Shaping a minibinder against ribosomal protein uL24

A lone tyrosine, set in a strand among lysines and arginines, marked the site on the target, the bacterial large ribosomal subunit protein uL24. The binder was a 77-residue minibinder built from helices and strands. Every structure and binding effect described here was predicted by computation, not measured.

Target sequence: MKLKKGDTVIVIAGKDKGKTGEITQVSPKSNKVKVAGVNTAKRHTAARGQTANTGGIIDKDMPVDASNVMLVHKGKPTRVGYKIKADGTKVRVAKSTGDEI

Starting binder sequence: MTPEEIFDEMIEEDFDVLVTFDGKLYVLEAAEESPGLYFVKLQDMKTGRYITLARGVSYQTARNEFAKRLKFMLENQ

In silico complex, binder last:
Amino acid sequence: MKLKKGDTVIVIAGKDKGKTGEITQVSPKSNKVKVAGVNTAKRHTAARGQTANTGGIIDKDMPVDASNVMLVHKGKPTRVGYKIKADGTKVRVAKSTGDEI
Amino acid sequence: MTPEEIFDEMIEEDFDVLVTFDGKLYVLEAAEESPGLYFVKLQDMKTGRYITLARGVSYQTARNEFAKRLKFMLENQ
């Protein structure tokens, strides 16, 4: 996956379009990421081992498709690219600037 | 990585390949444009102008065109 934990991204599609946040988790096999403050859902915590109806409500950031977010570099959305050096190594860069990220 | 391996990873992970040639920064781009058919383009990053190197070709043909061009550009920077 070209995106990494700690990258700042903007949501480019769906209900959270226009929101920005930091990637907190990457799931390469499913091509999903968790972004702080994006795709939040309320979850009921269950009372353990009882028929009681008590429990808490927490906010949880749910995974979003990596295709629905774009890296933000120096305040601007950019695609992630790879610059290939003469020795055959590749370096992750912001496509908009060629800067290493 | 070989140029061929870079192509395979680029298709799988949908990233752009950038290379410096003749003092300019280019994007060497390829993707599936319809089921089983691929394109390969070379784009000048500063002007946005591009050249289509292949269009409507198989995965293997696109892979070969991409790898050949990338190798040439890396060897002749």
């Amino acid at each position: 996956m070209k995106l990494k934990k700690g990258d700042t991204v903007i949501v480019i599609a769906g209900k959270d379009k226009g929101k920005t946040g930091e990637i907190t988790q990457v799931s390469p096999k499913s091509n999903k990421v968790k972004v702080a403050g994006v795709n939040t859902a309320k979850r009921h915590t269950a009372a353990r081992g009882q028929t009681a109806n008590t429990g808490g409500i927490i906010d949880k950031d749910m995974p979003v498709d990596a295709s629905n977010v774009m890296l933000v570099h120096k305040g601007k959305p950019t695609r992630v690219g790879y610059k290939i050096k003469a020795d055959g190594t590749k370096v992750r860069v912001a496509k908009s600037t060629g800067d290493e990220i | 990585m070989t140029p061929e391996e870079i192509f395979d990873e680029m298709i799988e992970e949908d990233f752009d390949v950038l290379v410096t040639f003749d003092g300019k920064l280019y994007v060497l781009e390829a993707a599936e444009e319809s089921p089983g058919l691929y394109f390969v383009k070379l784009q000048d990053m500063k002007t946005g102008r591009y050249i289509t190197l292949a269009r409507g070709v198989s995965y293997q043909t696109a892979r070969n065109e991409f790898a050949k061009r990338l190798k040439f550009m890396l060897e002749n920077q």

Each variant was compared with the working design, meaning the best one up to that point, and all edits were in the binder. The starting design could not be placed reliably on the target.

The first variant, Asp14→Tyr, ranked worse than the start. It exchanged a loop carboxylate for a large neutral ring. Losing negative charge may have been unhelpful against so basic a target, but neither design had a dependable pose to confirm this.

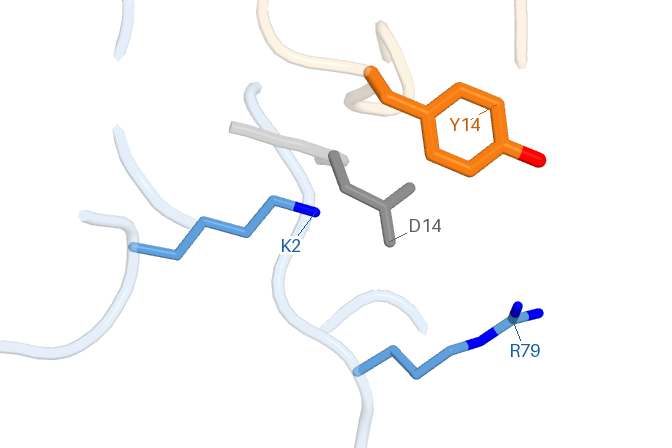
Asp14→Tyr beside target Lys2 and Arg79, with the old side chain in gray, the new one in orange and target residues in blue. Here and below, any dashes link polar atoms that lie close in one sampled model; the description keeps to bonds found in a majority of the models.

Leu18→Ile with Met45→Val was predicted to bind worse. Both edits introduced side chains that branch close to the backbone, one in the first strand and one in a loop. The placement stayed uncertain, so contacts offered no explanation.

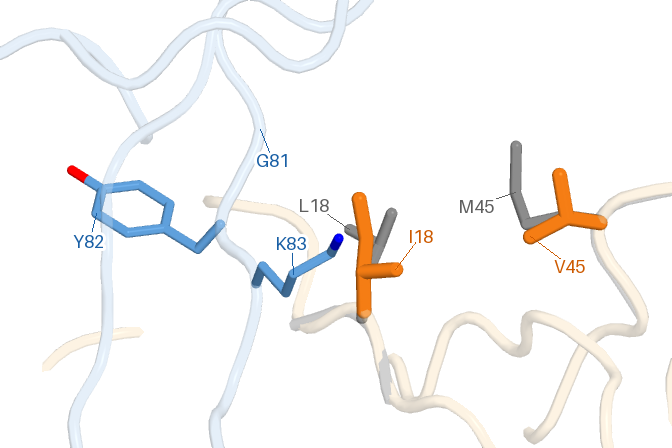
Leu18→Ile and Met45→Val with target Gly81, Tyr82 and Lys83, the old binder overlaid on the new pose.

Combining Glu9→Asp, Asp16→Asn and Leu25→Trp reduced predicted binding. These edits shortened an acid in the first helix, neutralized one in the first strand and added bulk to the second strand. Without a reliable complex, the cause remained open.

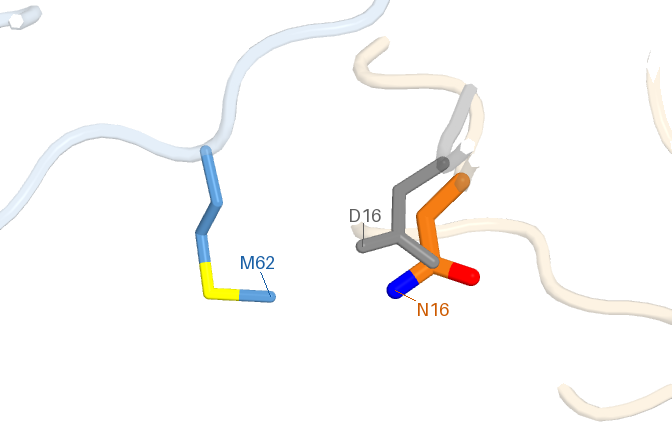
Asp16→Asn near target Met62, the old binder overlaid on the new pose.

Glu13→Arg together with Asp16→Glu ranked worse. The first reversed a charge on the first helix, and the second lengthened an acidic side chain. Arginine might have been repelled by the basic target, although the binder's position was again unresolved.

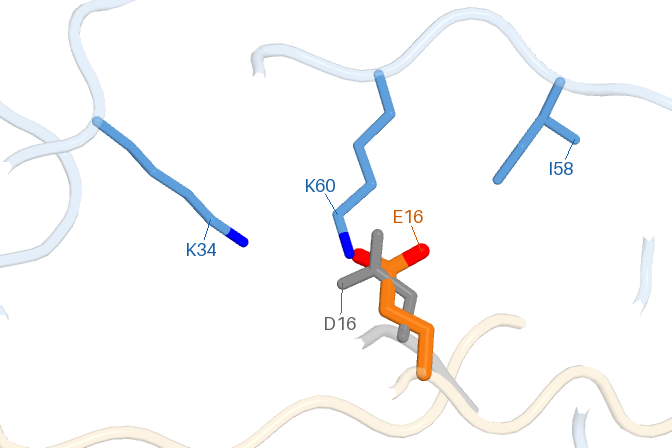
Asp16→Glu with target Lys34, Ile58 and Lys60, the old binder overlaid on the new pose.

A variant carrying Phe15→Leu, Leu18→Phe and Val27→Leu was expected to reduce affinity. It redistributed hydrophobic bulk across a loop and the first two strands, and still did not settle into a convincing pose.

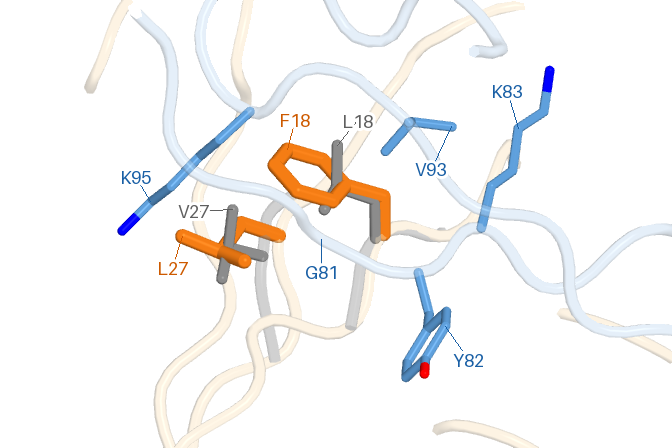
Leu18→Phe and Val27→Leu with target Gly81, Tyr82, Lys83, Val93 and Lys95.

Glu12→Asp left predicted binding about the same. Shortening this side chain in the first helix preserved its charge and did nothing to clarify the pose. The edit was not kept.

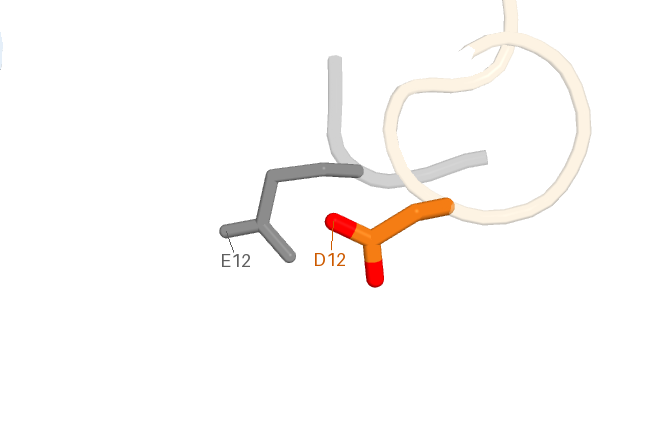
Glu12→Asp, with no target residue near enough to be drawn.

With Leu18→Trp and Leu74→Tyr, the design ranked worse. Large aromatics in the first strand and second helix produced no trustworthy interface to interpret, and the start remained the working design.

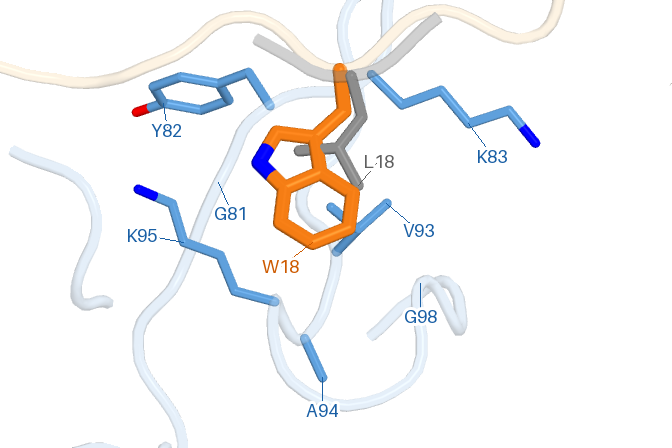
Leu18→Trp with target Gly81, Tyr82, Lys83, Val93, Ala94, Lys95 and Gly98.

Thr20→Asp improved predicted binding. The binder now took a well-defined pose, in which Asp20, in its first strand, lay against target Lys83 and formed a salt bridge with it. Threonine's neutral hydroxyl could not have made that charge pair, which plausibly helped hold the strand in register. Because the edit came alone, the gain could be assigned to it, and this variant became the working design.

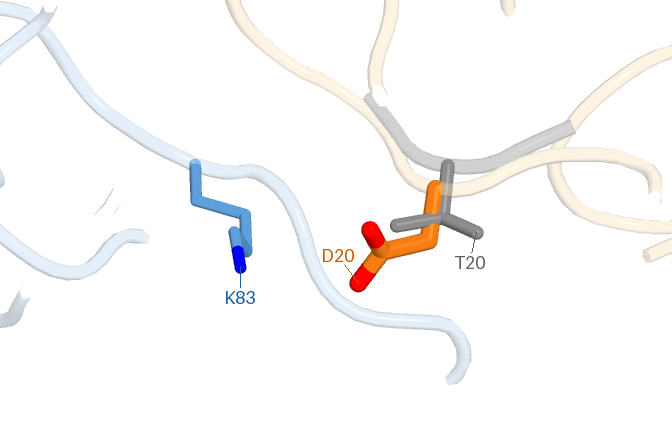
Thr20→Asp beside target Lys83.

The variant with Phe15→Ala, Asp16→Pro and Leu18→Gly ranked far worse, and its pose became unreliable. In the working design, binder Phe15 had rested on target Tyr82, and binder Asp16 had formed salt bridges with target Arg79 and Lys95. Binder Leu18 had covered target Gly81, Tyr82, Lys83 and Val93. The backbones of Asp16 and Leu18 had also hydrogen-bonded to the target strand, as neighboring strands do in a sheet. Proline lacks the amide hydrogen used in such pairing and glycine makes a strand floppy, so the edits probably undermined the backbone pairing as well as the side-chain contacts.

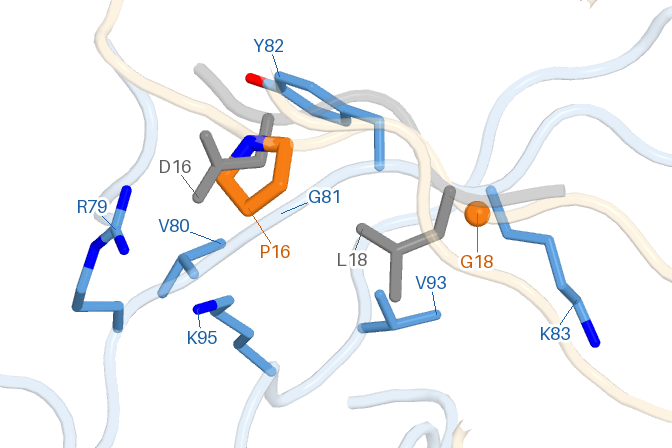
Asp16→Pro and Leu18→Gly with target Arg79, Val80, Gly81, Tyr82, Lys83, Val93 and Lys95.

Val17→Trp with Val19→Met was predicted to bind better, and both first-strand edits were carried forward. Val17 had touched only target Ile84, whereas the broad tryptophan ring also reached Tyr82 and Lys90. Val19 had grazed target Ile84, and Met19 found no consistent partner. Elsewhere, binder Asp14 gained salt bridges to target Lys2 and Arg79, and binder Asp16 gained a backbone hydrogen bond to target Val80. Binder Ile6 lost its packing against target Ile84, as did Leu18 against Tyr82 and Lys83. The benefit could have come from the ring or from this wider rearrangement.

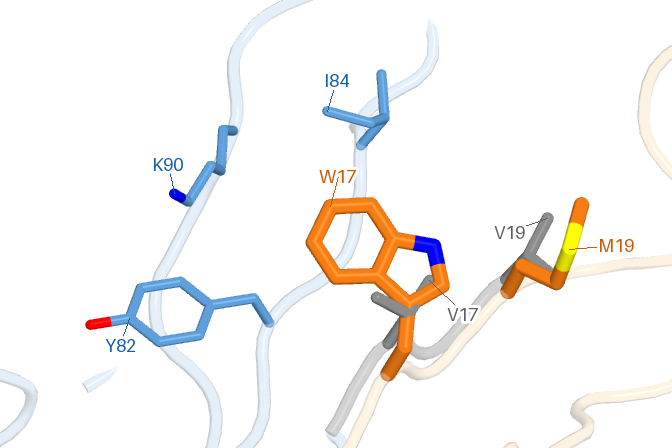
Val17→Trp and Val19→Met with target Tyr82, Ile84 and Lys90.

Phe15→Tyr, Trp17→Val and Leu25→Ser together ranked better and gave the next working design. In the binder's loop, Tyr15 kept the aromatic contact with target Tyr82. The restored Val17 reached only target Ile84, and Ser25 gave up leucine's faint contact with target Gly98. Binder Ile6 returned to target Ile84, while binder Leu18 regained its packing against Lys83 and its backbone hydrogen bond with Ile84. The salt bridge from binder Asp14 to target Lys2 was lost, along with the contact between binder Met45 and target Ser96. Closer strand pairing may have outweighed those losses, and tryptophan at position 17 was evidently dispensable in this combination.

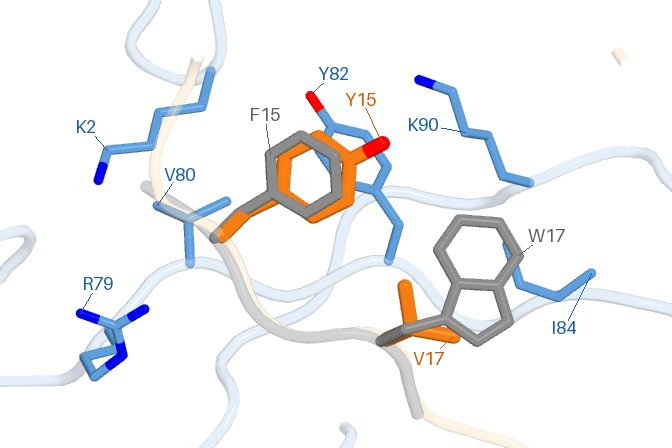
Phe15→Tyr and Trp17→Val with target Lys2, Arg79, Val80, Tyr82, Ile84 and Lys90.

Met19→Val, Gln43→Leu and Ile51→Thr were jointly expected to enhance affinity, and all were kept. The contacts did not explain why. Before and after, binder position 19 at most brushed target Ile84, position 43 brushed target Lys95, and position 51 had no lasting partner. Binder Val17 even lost its contact with Ile84. Valine and threonine both suit strands, so an effect on the binder's own sheet was possible.

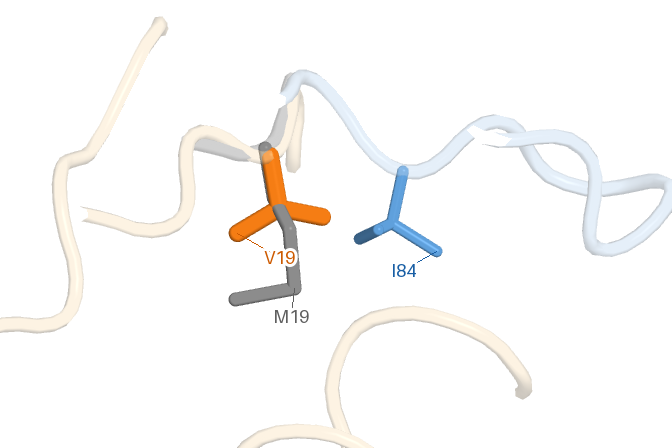
Met19→Val near target Ile84.

With Tyr15→Phe, Asp16→Trp and Val27→Trp, predicted binding was greatly reduced. Phe15 still lay against target Tyr82, but Trp16 lost aspartate's salt bridge to target Arg79 and its backbone hydrogen bond to Val80. Trp27 spread beyond target Lys95 onto Gly81 and Val93, the very residues that binder Leu18 ceased to touch, which suggested crowding. Binder Asp14 also lost a backbone hydrogen bond to Arg79. New packing against target Ile84, Thr97 and Gly98 did not compensate.

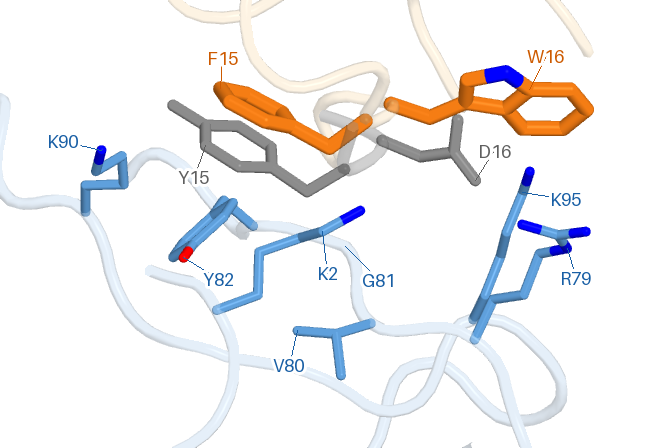
Asp16→Trp and Tyr15→Phe with target Lys2, Arg79, Val80, Gly81, Tyr82, Lys90 and Lys95.

The combination of Glu13→Leu, Asp16→Met and Leu74→Trp ranked worse. Glu13 had leaned on target Met1, whereas Leu13 merely skimmed Lys2. Met16 lay against target Arg79, Gly81 and Lys95, but lacked the salt bridge and the backbone bond to Val80. Trp74 extended leucine's contact with target Ile84 to Lys85 and Ala86 and hydrogen-bonded to the Ile84 backbone, and binder Tyr50 gained a hydrogen bond to target Lys95. Meanwhile, binder Asp14 and Leu18 lost backbone bonds to target Arg79 and Ile84, respectively. Added contact around the edges seemingly could not repay a frayed central pairing.

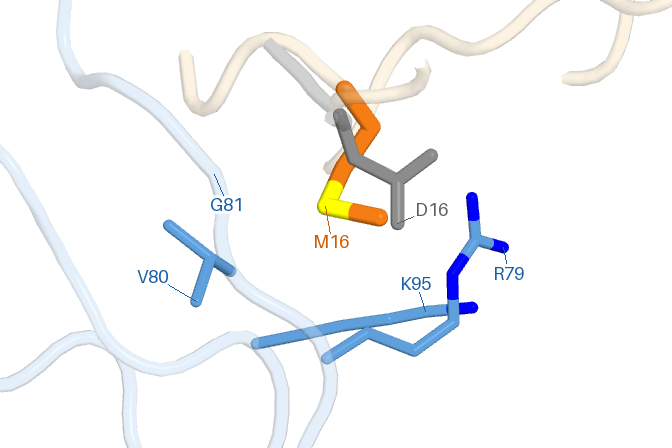
Asp16→Met with target Arg79, Val80, Gly81 and Lys95.

A variant with Glu9→Leu, Glu13→Arg and Val27→Leu was predicted to bind far worse and could no longer be placed with confidence. Binder Glu9 had formed a salt bridge with target Lys90, while Glu13 and Val27 had rested on target Met1 and Lys95, respectively. Stripping acids from the first helix and adding an arginine probably spoiled its charge match with the target, though the larger residue at position 27 may have contributed.

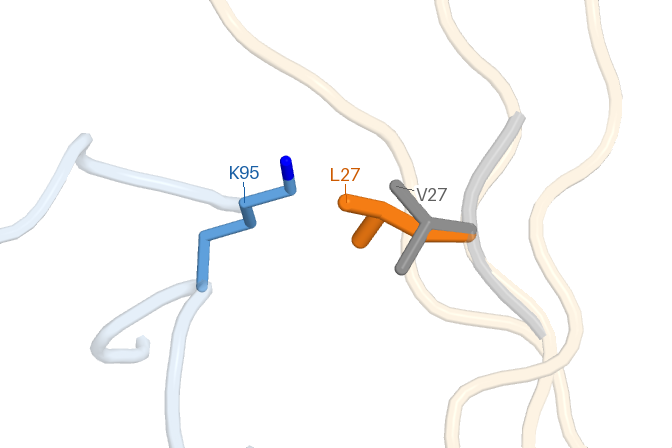
Val27→Leu near target Lys95, the variant overlaid on the earlier design's pose.

Asp14→Tyr, Leu18→Pro and Leu74→Arg together ranked far worse, leaving no dependable pose. In the working design, Asp14 had held target Lys2 and Arg79 through salt bridges and backbone hydrogen bonds. Binder Leu18 had paired with the backbone of target Tyr82 and Ile84, and binder Leu74 had nestled against Ile84. Each edit carried a plausible cost: a lost acid, a proline in the paired strand, and a positive charge at a hydrophobic contact.

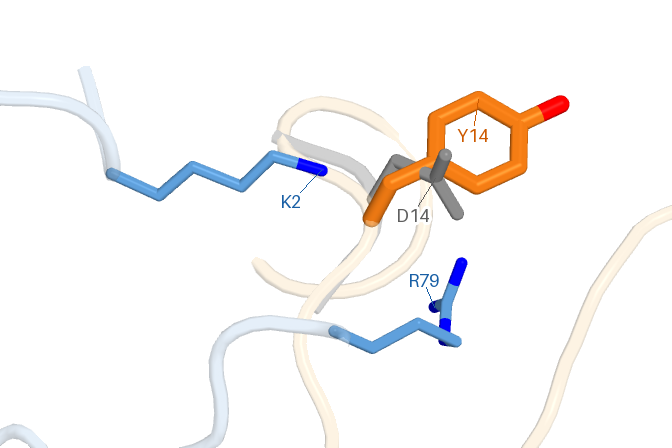
Asp14→Tyr with target Lys2 and Arg79, the variant overlaid on the earlier design's pose.

The best design overall was the one completed by Met19→Val, Gln43→Leu and Ile51→Thr. It ranked far better than the start and had a confidently predicted interface. Its net edits were Phe15→Tyr, Thr20→Asp, Leu25→Ser, Gln43→Leu and Ile51→Thr, since positions 17 and 19 had returned to valine.

Final binder sequence: MTPEEIFDEMIEEDYDVLVDFDGKSYVLEAAEESPGLYFVKLLDMKTGRYTTLARGVSYQTARNEFAKRLKFMLENQ

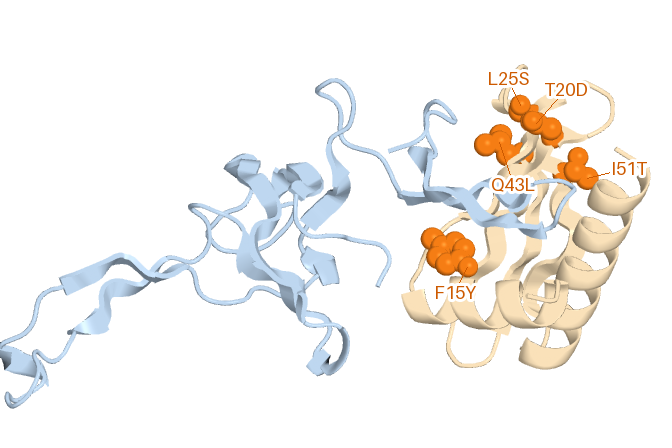
The whole final complex, with the target in pale blue, the binder in pale orange and side chains that differ from the start as orange spheres.

The predictions favored a binder that paired its first strand with the backbone of target Val80, Tyr82 and Ile84, through binder Asp16 and Leu18. Around that pairing they favored acids facing the target's basic residues: binder Asp20 at Lys83, Asp16 at Arg79, Asp14 at Lys2 and Arg79, Glu9 at Lys90 and Glu29 at Lys95. Asp20 was the only gain isolated by a single edit. Packing was served by an aromatic at binder position 15 against target Tyr82 and by moderately sized aliphatic residues, with binder Leu18 over Gly81 and Val93, Val27 against Lys95, and Ile6 and Leu74 against Ile84.

The predictions disfavored variants that put proline or glycine in the paired strand, replaced Asp16 or Leu18 even with similar residues, enlarged positions 27 or 74, or removed acids facing the target. Most of those edits came in groups, so the warnings applied most firmly to the combinations tried.